Student: The target is a Stigmatella protein of the polyketide cyclase / dehydrase and lipid transport family: MKVVTSARIHIHRPPEQVYDFVTSEEAPAKTFEGTGRIPGVVRTEVVGGGPLREGATCRVHGTDGSVMERLITVLDRPKRHEYQLASGFKKPLSWLLRSGHGVWTFTPGPQGGTDVEWVYVFELTTPLVYPVVSALIRGSFHQSMVRCLARTQECLAAPSASAPAS
The starting minibinder is: DELVKTINDIIIVAEMLIADEKNPKVKKMLEDYVNLLKEFLADPEKYKSFREGILYEKLYNKHSLGGNKVTF

A model of the two together, with the target as the first chain:
């Protein structure tokens, strides 16, 4: 059984530029600030170093000291980026969630710019957890996604501020 | 017994979310769900079909989240 949540935004930049920012190492820390019990991102890194690539594992370091690992499954520049939450969830989330994956899509807008959609799909350990997972995912987690997209739009709106610095 | 452990774990997480929840409708829904689970734990025989019938219906709201099913 799965719970899906998504957020969308339009960004007034070409898809290649939006894609390159979103998939950069710096973007998560600049854009994912967290909400309620959802931690923000301090930094990310590719395990073993080197460039982001399909099959790589990325660590995401949270403001609460947590570390989540993501397996990069799709890097179809500039259209699509996918990843799987690779490590098993820790308590208490391991009681609720078996797995999760994220999907980003970047579509040229009809009048220019980029239509961005960010989808998360979570697999539940049992249907019995659905009310709790729904509250968490559609509440604080969804709000974190919306804020992240708004921050991404802000970062890309400024001509000099869109540089991919690390 | 595995079901009992699972229900206790769900209650723990739900009560954590209730403590932080600002939306009164969501908070009430979680509180009602916790109370239902506690009633099940207190008298499992009265609610033995609870897992398969009533909980399943309550897990899918009127507007179902689509094909959100466990994948084989």
């Amino acid at each position: 059984m799965k719970v899906v949540t998504s957020a969308r935004i339009h960004i007034h930049r070409p898809p290649e530029q939006v894609y390159d920012f979103v998939t950069s190492e710096e973007a998560p820390a600049k854009t994912f600030e967290g909400t309620g019990r959802i931690p923000g991102v301090v930094r990310t890194e590719v395990v073993g170093g080197g460039p982001l690539r399909e099959g790589a594992t990325c660590r995401v370091h949270g403001t609460d000291g947590s570390v989540m690992e993501r397996l990069i499954t799709v890097l179809d520049r500039p259209k699509r980026h996918e990843y799987q939450l690779a490590s098993g969830f820790k308590k208490p989330l391991s009681w609720l969630l078996r797995s999760g994956h994220g999907v980003w899509t970047f579509t040229p807008g009809p009048q220019g710019g980029t239509d961005v959609e960010w989808v998360y799909v979570f697999e539940l350990t049992t249907p019995l957890v659905y009310p709790v997972v729904s509250a968490l995912i559609r509440g604080s987690f969804h709000q974190s996604m919306v804020r992240c997209l708004a921050r991404t739009q802000e970062c890309l709106a400024a001509p000099s501020a869109s540089a991919p610095a690390s | 017994d595995e079901l009992v452990k699972t229900i206790n774990d769900i209650i723990i997480v739900a009560e954590m979310l209730i403590a932080d929840e600002k939306n009164p409708k969501v908070k009430k829904m979680l509180e009602d769900y916790v109370n239902l689970l506690k009633e099940f734990l207190a008298d499992p025989e009265k609610y033995k079909s609870f897992r398969e019938g009533i909980l399943y219906e309550k897990l899918y709201n009127k507007h179902s989240l689509g094909g959100n099913k466990v994948t084989f």

Tutor: All the structures and binding outcomes here are computed predictions, not measurements.

Student: With binder edits Asp20 to Lys, Leu59 to Tyr and Lys69 to Leu, is binding tighter or looser than at the start?

Tutor: Looser, by prediction, so the start remains the best design so far. The edits span helix 1, helix 4 and the tail loop, but neither version docks reliably enough to show why.

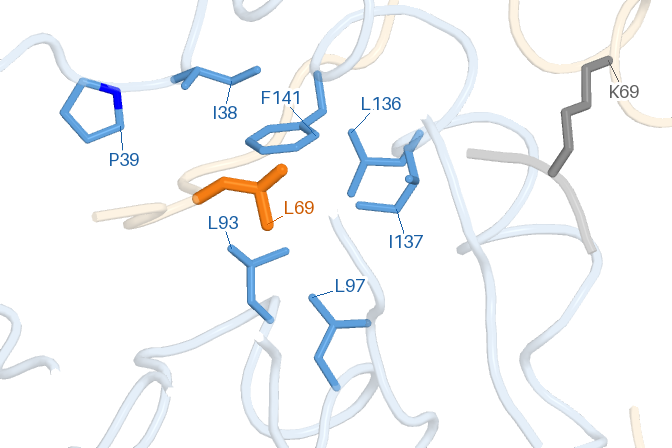
Lys69 to Leu near target Ile38, Leu93 and Phe141, binders overlaid, with the old side chain gray, the new orange and target residues blue. In every panel, a dashed line is a polar contact in that particular model; the description keeps to bonds found in a majority of the models.

Student: Is binding impaired by Asn68 to Asp?

Tutor: No, it's predicted to be preserved. The tail gains a negative charge, and the binder's placement stays uncertain.

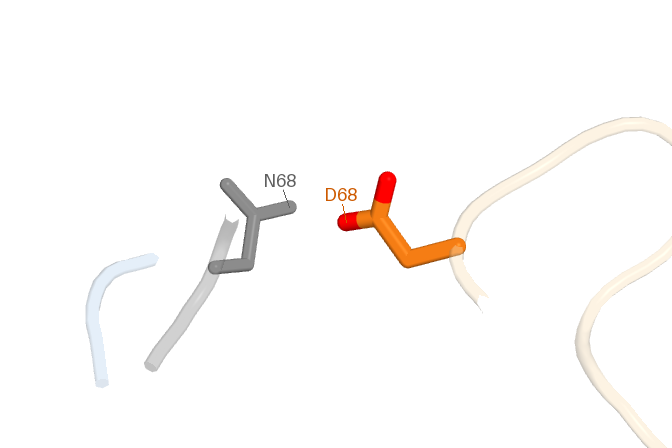
Asn68 to Asp, with no target residue nearby.

Student: Do Ala14 to Ile, Leu30 to Pro and Leu59 to Lys make a stronger binder?

Tutor: No, a weaker one is expected. Proline may disrupt helix 2, but there are no trustworthy contacts, and no edit is isolated.

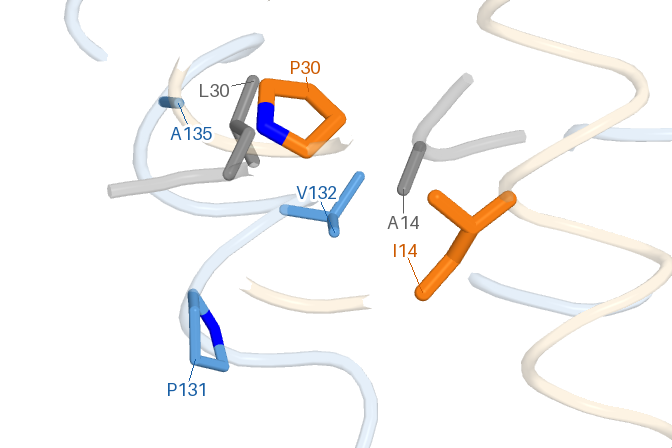
Leu30 to Pro and Ala14 to Ile near target Pro131, Val132 and Ala135.

Student: In what direction, if any, would Ile10 to Thr, Leu59 to Lys and Leu65 to Met move binding?

Tutor: Predicted binding stays put. Helices 1 and 4 become more polar, with docking still unresolved.

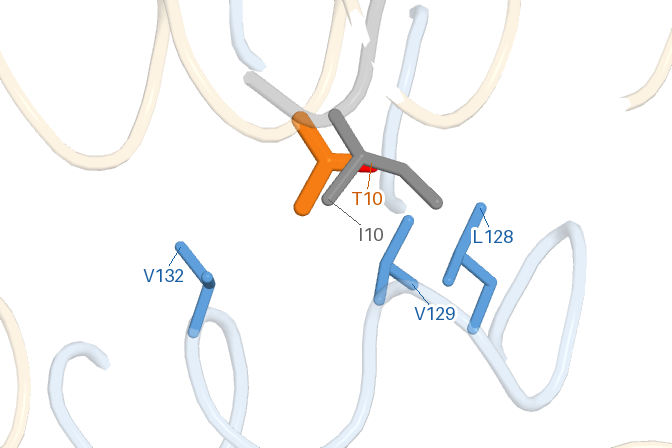
Ile10 to Thr near target Leu128, Val129 and Val132.

Student: What happens with Leu3 to Met, Val13 to Glu and Ala14 to Glu?

Tutor: Modelled binding goes down. Two new charges may spoil a hydrophobic face of helix 1, though no dependable pose supports that.

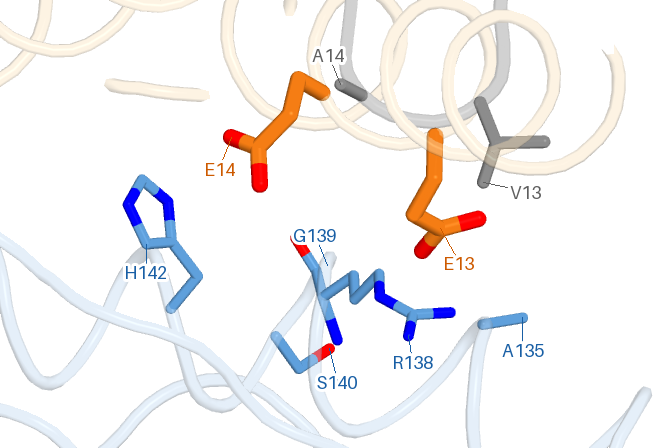
Val13 to Glu and Ala14 to Glu near target Ala135, Arg138 and His142.

Student: Is the Asn68 to Trp variant expected to keep, gain or lose binding?

Tutor: It's expected to keep it. Even a large aromatic ring here leaves the binder without a clear site.

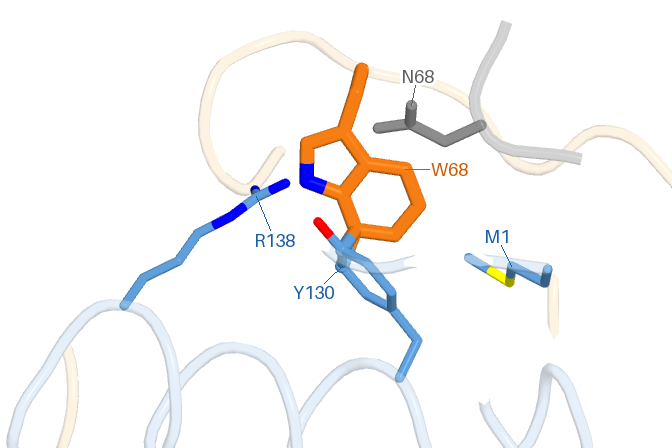
Asn68 to Trp near target Met1, Tyr130 and Arg138.

Student: Is the Lys69 to Asp variant tighter or looser?

Tutor: Neither; computed affinity roughly matches the start. Reversing this tail charge doesn't settle the pose.

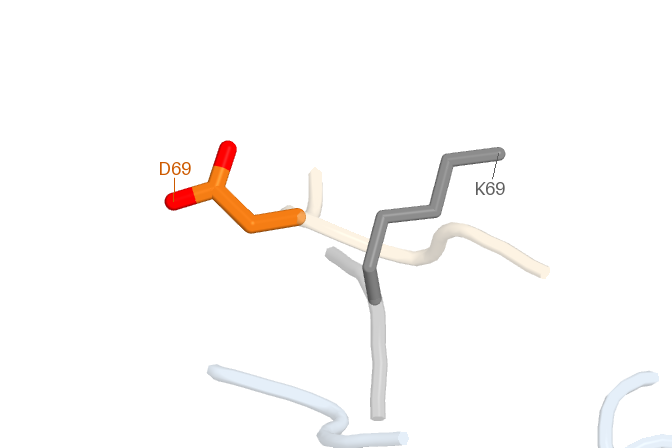
Lys69 to Asp, with no target residue in range.

Student: Does Leu65 to Phe impair binding?

Tutor: No, predicted binding is preserved. This loop position stays hydrophobic, with no identifiable partner.

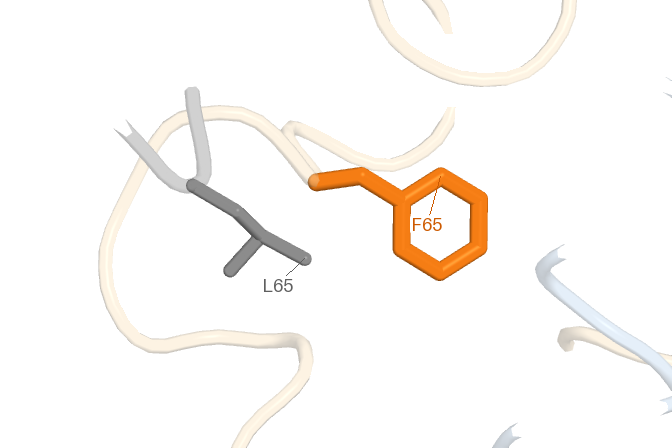
Leu65 to Phe, with no target residue close by.

Student: Is binding stronger with Glu57 to Lys, Asn68 to Asp and Val70 to Leu?

Tutor: No, it's modelled as about the same. Despite altered charges in helix 4 and the tail, placement remains doubtful.

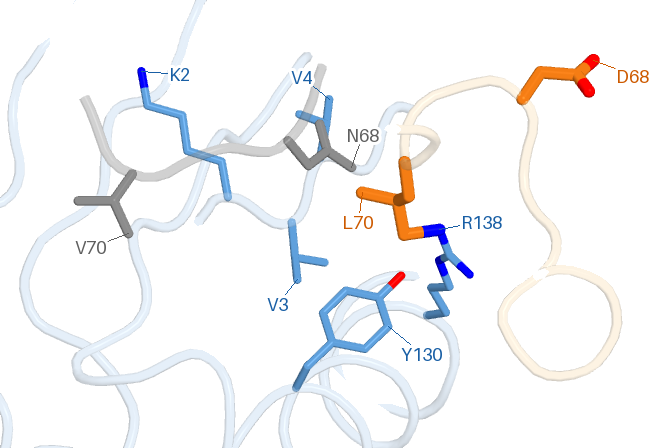
Val70 to Leu and Asn68 to Asp near target Val4, Tyr130 and Arg138.

Student: Which way would Val70 to Met move binding?

Tutor: Neither way, by prediction. A longer, more flexible tail side chain brings no reliable docking.

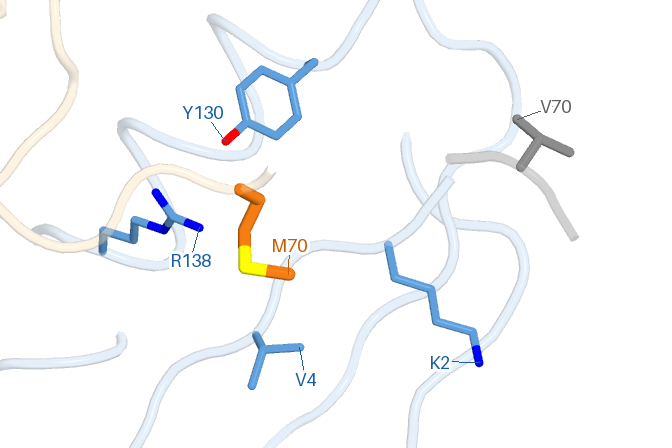
Val70 to Met near target Val4, Tyr130 and Arg138.

Student: What happens with Lys69 to Tyr?

Tutor: Binding is expected to stay put. Trading charge for a ring leaves the pose uncertain, and the start is still the best design so far.

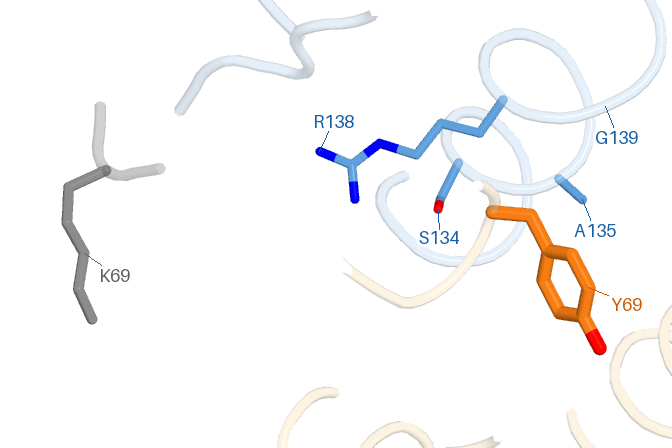
Lys69 to Tyr near target Ser134, Ala135 and Arg138.

Student: Would the Asp9 to Arg variant keep, gain or lose binding?

Tutor: It's predicted to gain a great deal. The binder now docks convincingly, with Arg9 in helix 1 lying against target Trp95. Arginine's long chain and flat, positive tip suit an aromatic ring, while aspartate is short and negative, which plausibly explains the gain. Arg9 is carried forward.

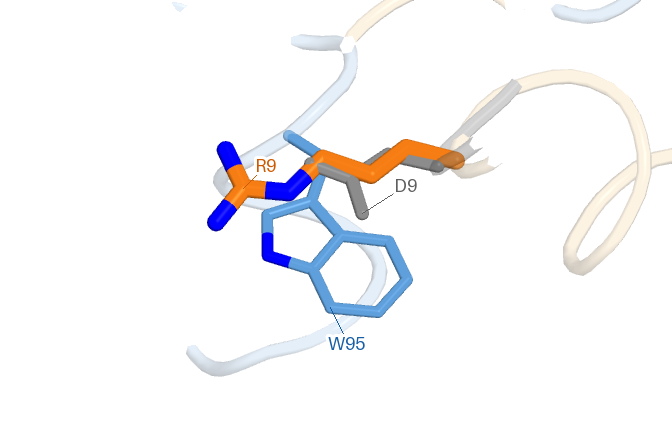
Asp9 to Arg beside target Trp95.

Student: Relative to the best design so far, do Tyr56 to Phe, Leu59 to Phe and Ser64 to Phe tighten or loosen binding?

Tutor: Neither; predicted affinity is similar, so they aren't kept. In helix 4, position 56 still meets target Pro127 and adds Leu128 and Pro131, while 59 stays on Pro131. Phe64 reaches target Tyr130, Pro131 and Ser134, where serine had no lasting contact. As the pose shifts, binder Val26 gains target Ala135, but binder Tyr33 and Leu55 lose target Val132 and Leu128, respectively. Gains and losses may cancel.

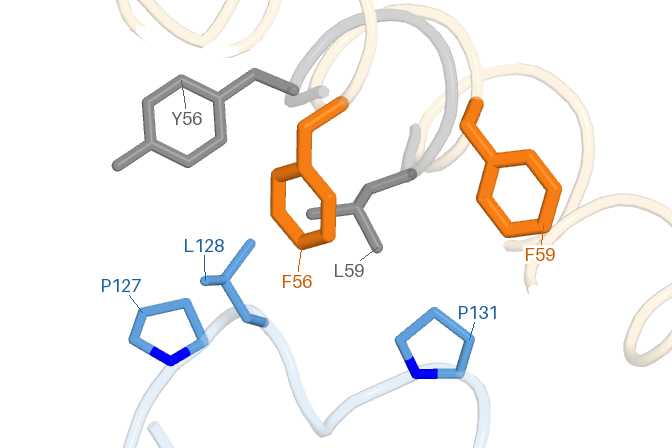
Tyr56 to Phe and Leu59 to Phe near target Pro127, Leu128 and Pro131.

Student: Is binding impaired by Tyr56 to Phe, His63 to Tyr and Val70 to Ile?

Tutor: No, it's preserved in the model. Either ring at 56 rests on target Pro127. In a shifted pose, position 63 in helix 4 gives up target Tyr130, while 70 goes from grazing target His142 to meeting Tyr130. That looks like an even trade, and the edits are left behind.

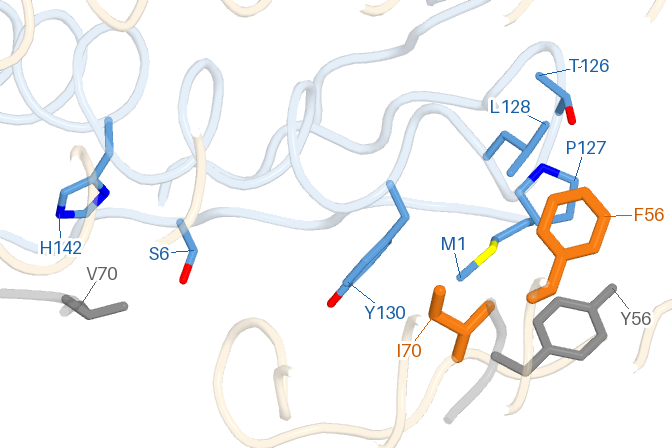
Tyr56 to Phe and Val70 to Ile near target Pro127, Tyr130 and His142.

Student: Is the Tyr33 to Val variant a stronger binder?

Tutor: No, it's predicted to be weaker. From helix 2, Tyr33 hydrogen-bonds to the backbone of target Leu128 and covers Pro131 and Val132. Valine, short and lacking a hydroxyl, retains only Pro131. Binder Glu52 and Tyr56 pick up target Leu128 and Met1, respectively, apparently without making up the loss. Tyr33 stays.

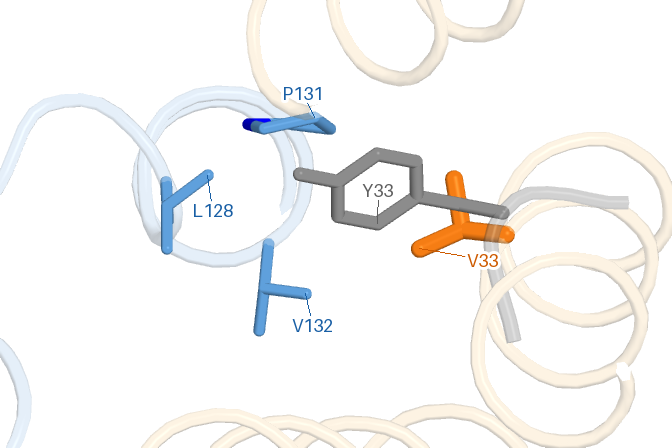
Tyr33 to Val near target Leu128, Pro131 and Val132.

Student: In what direction would Phe40 to Val, Leu59 to Phe and Ser64 to Phe move binding?

Tutor: Sharply upward, by prediction, and all three are carried forward. Phe59 keeps leucine's contact with target Pro131, and Phe64, unlike serine, nestles against target Tyr130 and Pro131, rings that suit an aromatic partner. Position 40 in helix 2 has no consistent target contact before or after.

The pose also moves. Binder Val26, Phe50 and Tyr56 gain target Ala135, Leu128 and Pro131, respectively, while binder Ala14 and Tyr33 lose target Val132, and binder Met16 loses target Pro92. The same two phenylalanines gave no predicted gain in the trial with Tyr56 to Phe, so context seems to matter. A smaller residue at 40 might let the helices settle differently, but no single edit can take the credit.

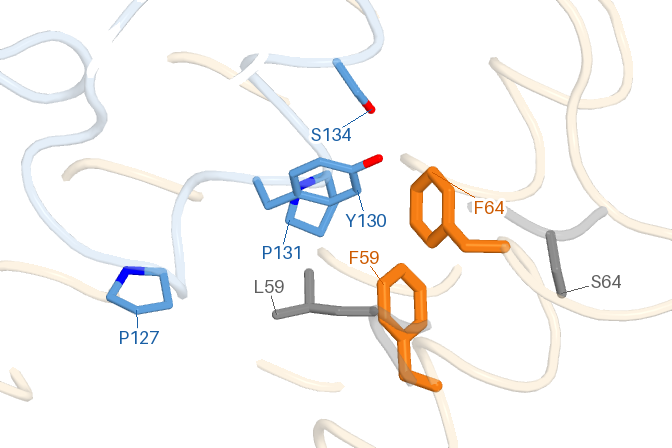
Ser64 to Phe and Leu59 to Phe near target Pro127, Tyr130, Pro131 and Ser134.

Student: What happens with Ala14 to Leu, Met16 to Glu and Phe64 to Gly?

Tutor: Computed binding falls steeply, so none is kept. In helix 1, Leu14 presses on target Val132, which alanine only brushed. But Glu16 loses methionine's packing and backbone hydrogen bond with target Arg37, scarcely reaching it despite the opposite charge. Gly64 has no side chain to cover target Tyr130 and Pro131. The binder shifts, and its Val26, Leu30 and Tyr56 lose contacts too. Any of the edits could contribute.

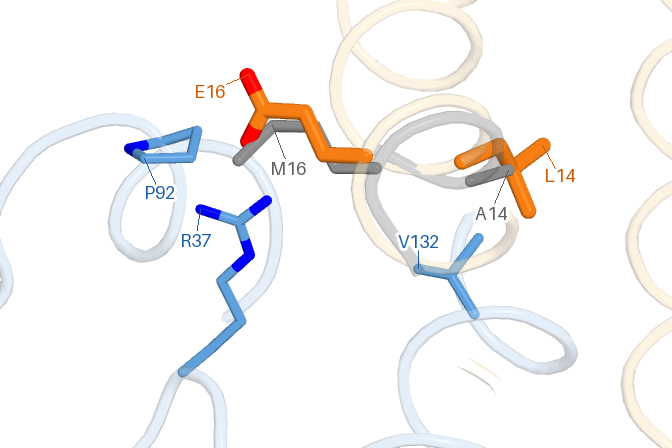
Met16 to Glu and Ala14 to Leu near target Arg37, Pro92 and Val132.

Student: With Ile12 to Phe, Leu30 to His and Tyr33 to Met, is binding kept, gained or lost?

Tutor: A large loss is expected. Position 12 stays against target Trp95. Leu30 fitted against target Val132 and Ala135, a nonpolar patch that the more polar histidine only skims. Met33 touches target Pro131 and Val132 but lacks tyrosine's hydrogen bond to Leu128. Binder Met16 also loses its bond to target Arg37, and binder Val26 leaves target Ala135. The helix 2 edits are plausible causes, though neither is isolated.

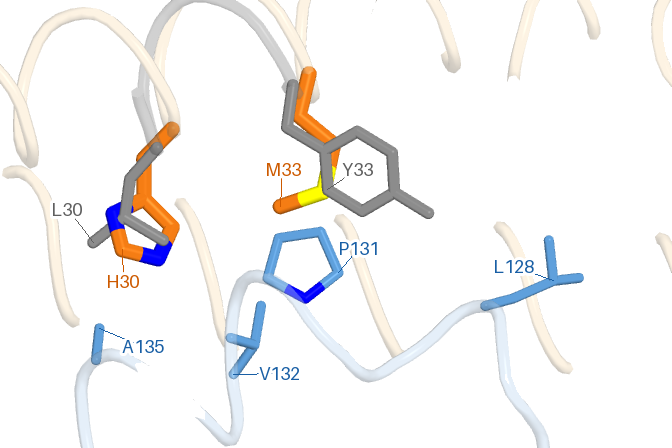
Leu30 to His and Tyr33 to Met near target Leu128, Pro131, Val132 and Ala135.

Student: Which design is best overall?

Tutor: The one carrying Asp9 to Arg, Phe40 to Val, Leu59 to Phe and Ser64 to Phe. It has a confidently modelled interface and is predicted to bind far better than the start: DELVKTINRIIIVAEMLIADEKNPKVKKMLEDYVNLLKEVLADPEKYKSFREGILYEKFYNKHFLGGNKVTF

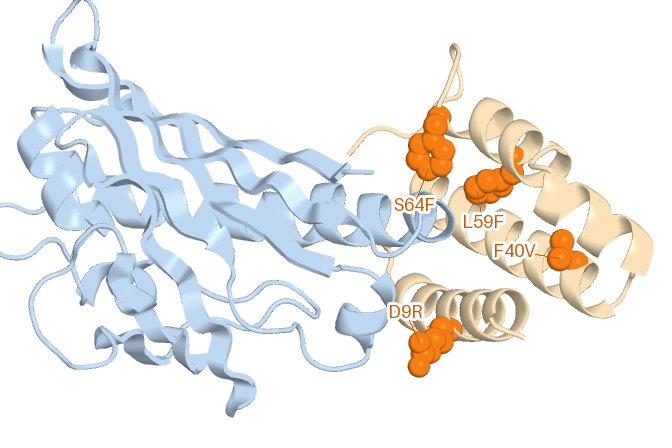
The final complex, with the target pale blue, the binder pale orange and side chains that differ from the start as orange spheres.

Student: What does this target want from a binder?

Tutor: The predictions favor broad hydrophobic coverage of the target's helical stretch from Leu128 to Leu136, plus contact with its Trp95 and Arg37.

On binder helix 1, they favor arginine over aspartate at 9, against target Trp95. Nonpolar Ile10, Ile12, Val13 and Leu17 line that helix's binding face, while Met16 and a salt bridge from Asp20 engage target Arg37.

On helix 2, they favor nonpolar Val26, Met29 and Leu30, with tyrosine at 33 to hydrogen-bond to the target backbone. Binder aromatics at 50, 56, 59, 60 and 64 cover target Leu128, Tyr130 and Pro131, and binder Phe72 extends the coverage to target Arg138. Valine at 40 accompanies this arrangement without steady target contact.

The evidence is clearest for Arg9 and Tyr33, where single edits isolate the effect. Less directly, the predictions argue against proline or histidine at 30, glutamate at 13, 14 or 16, and glycine at 64.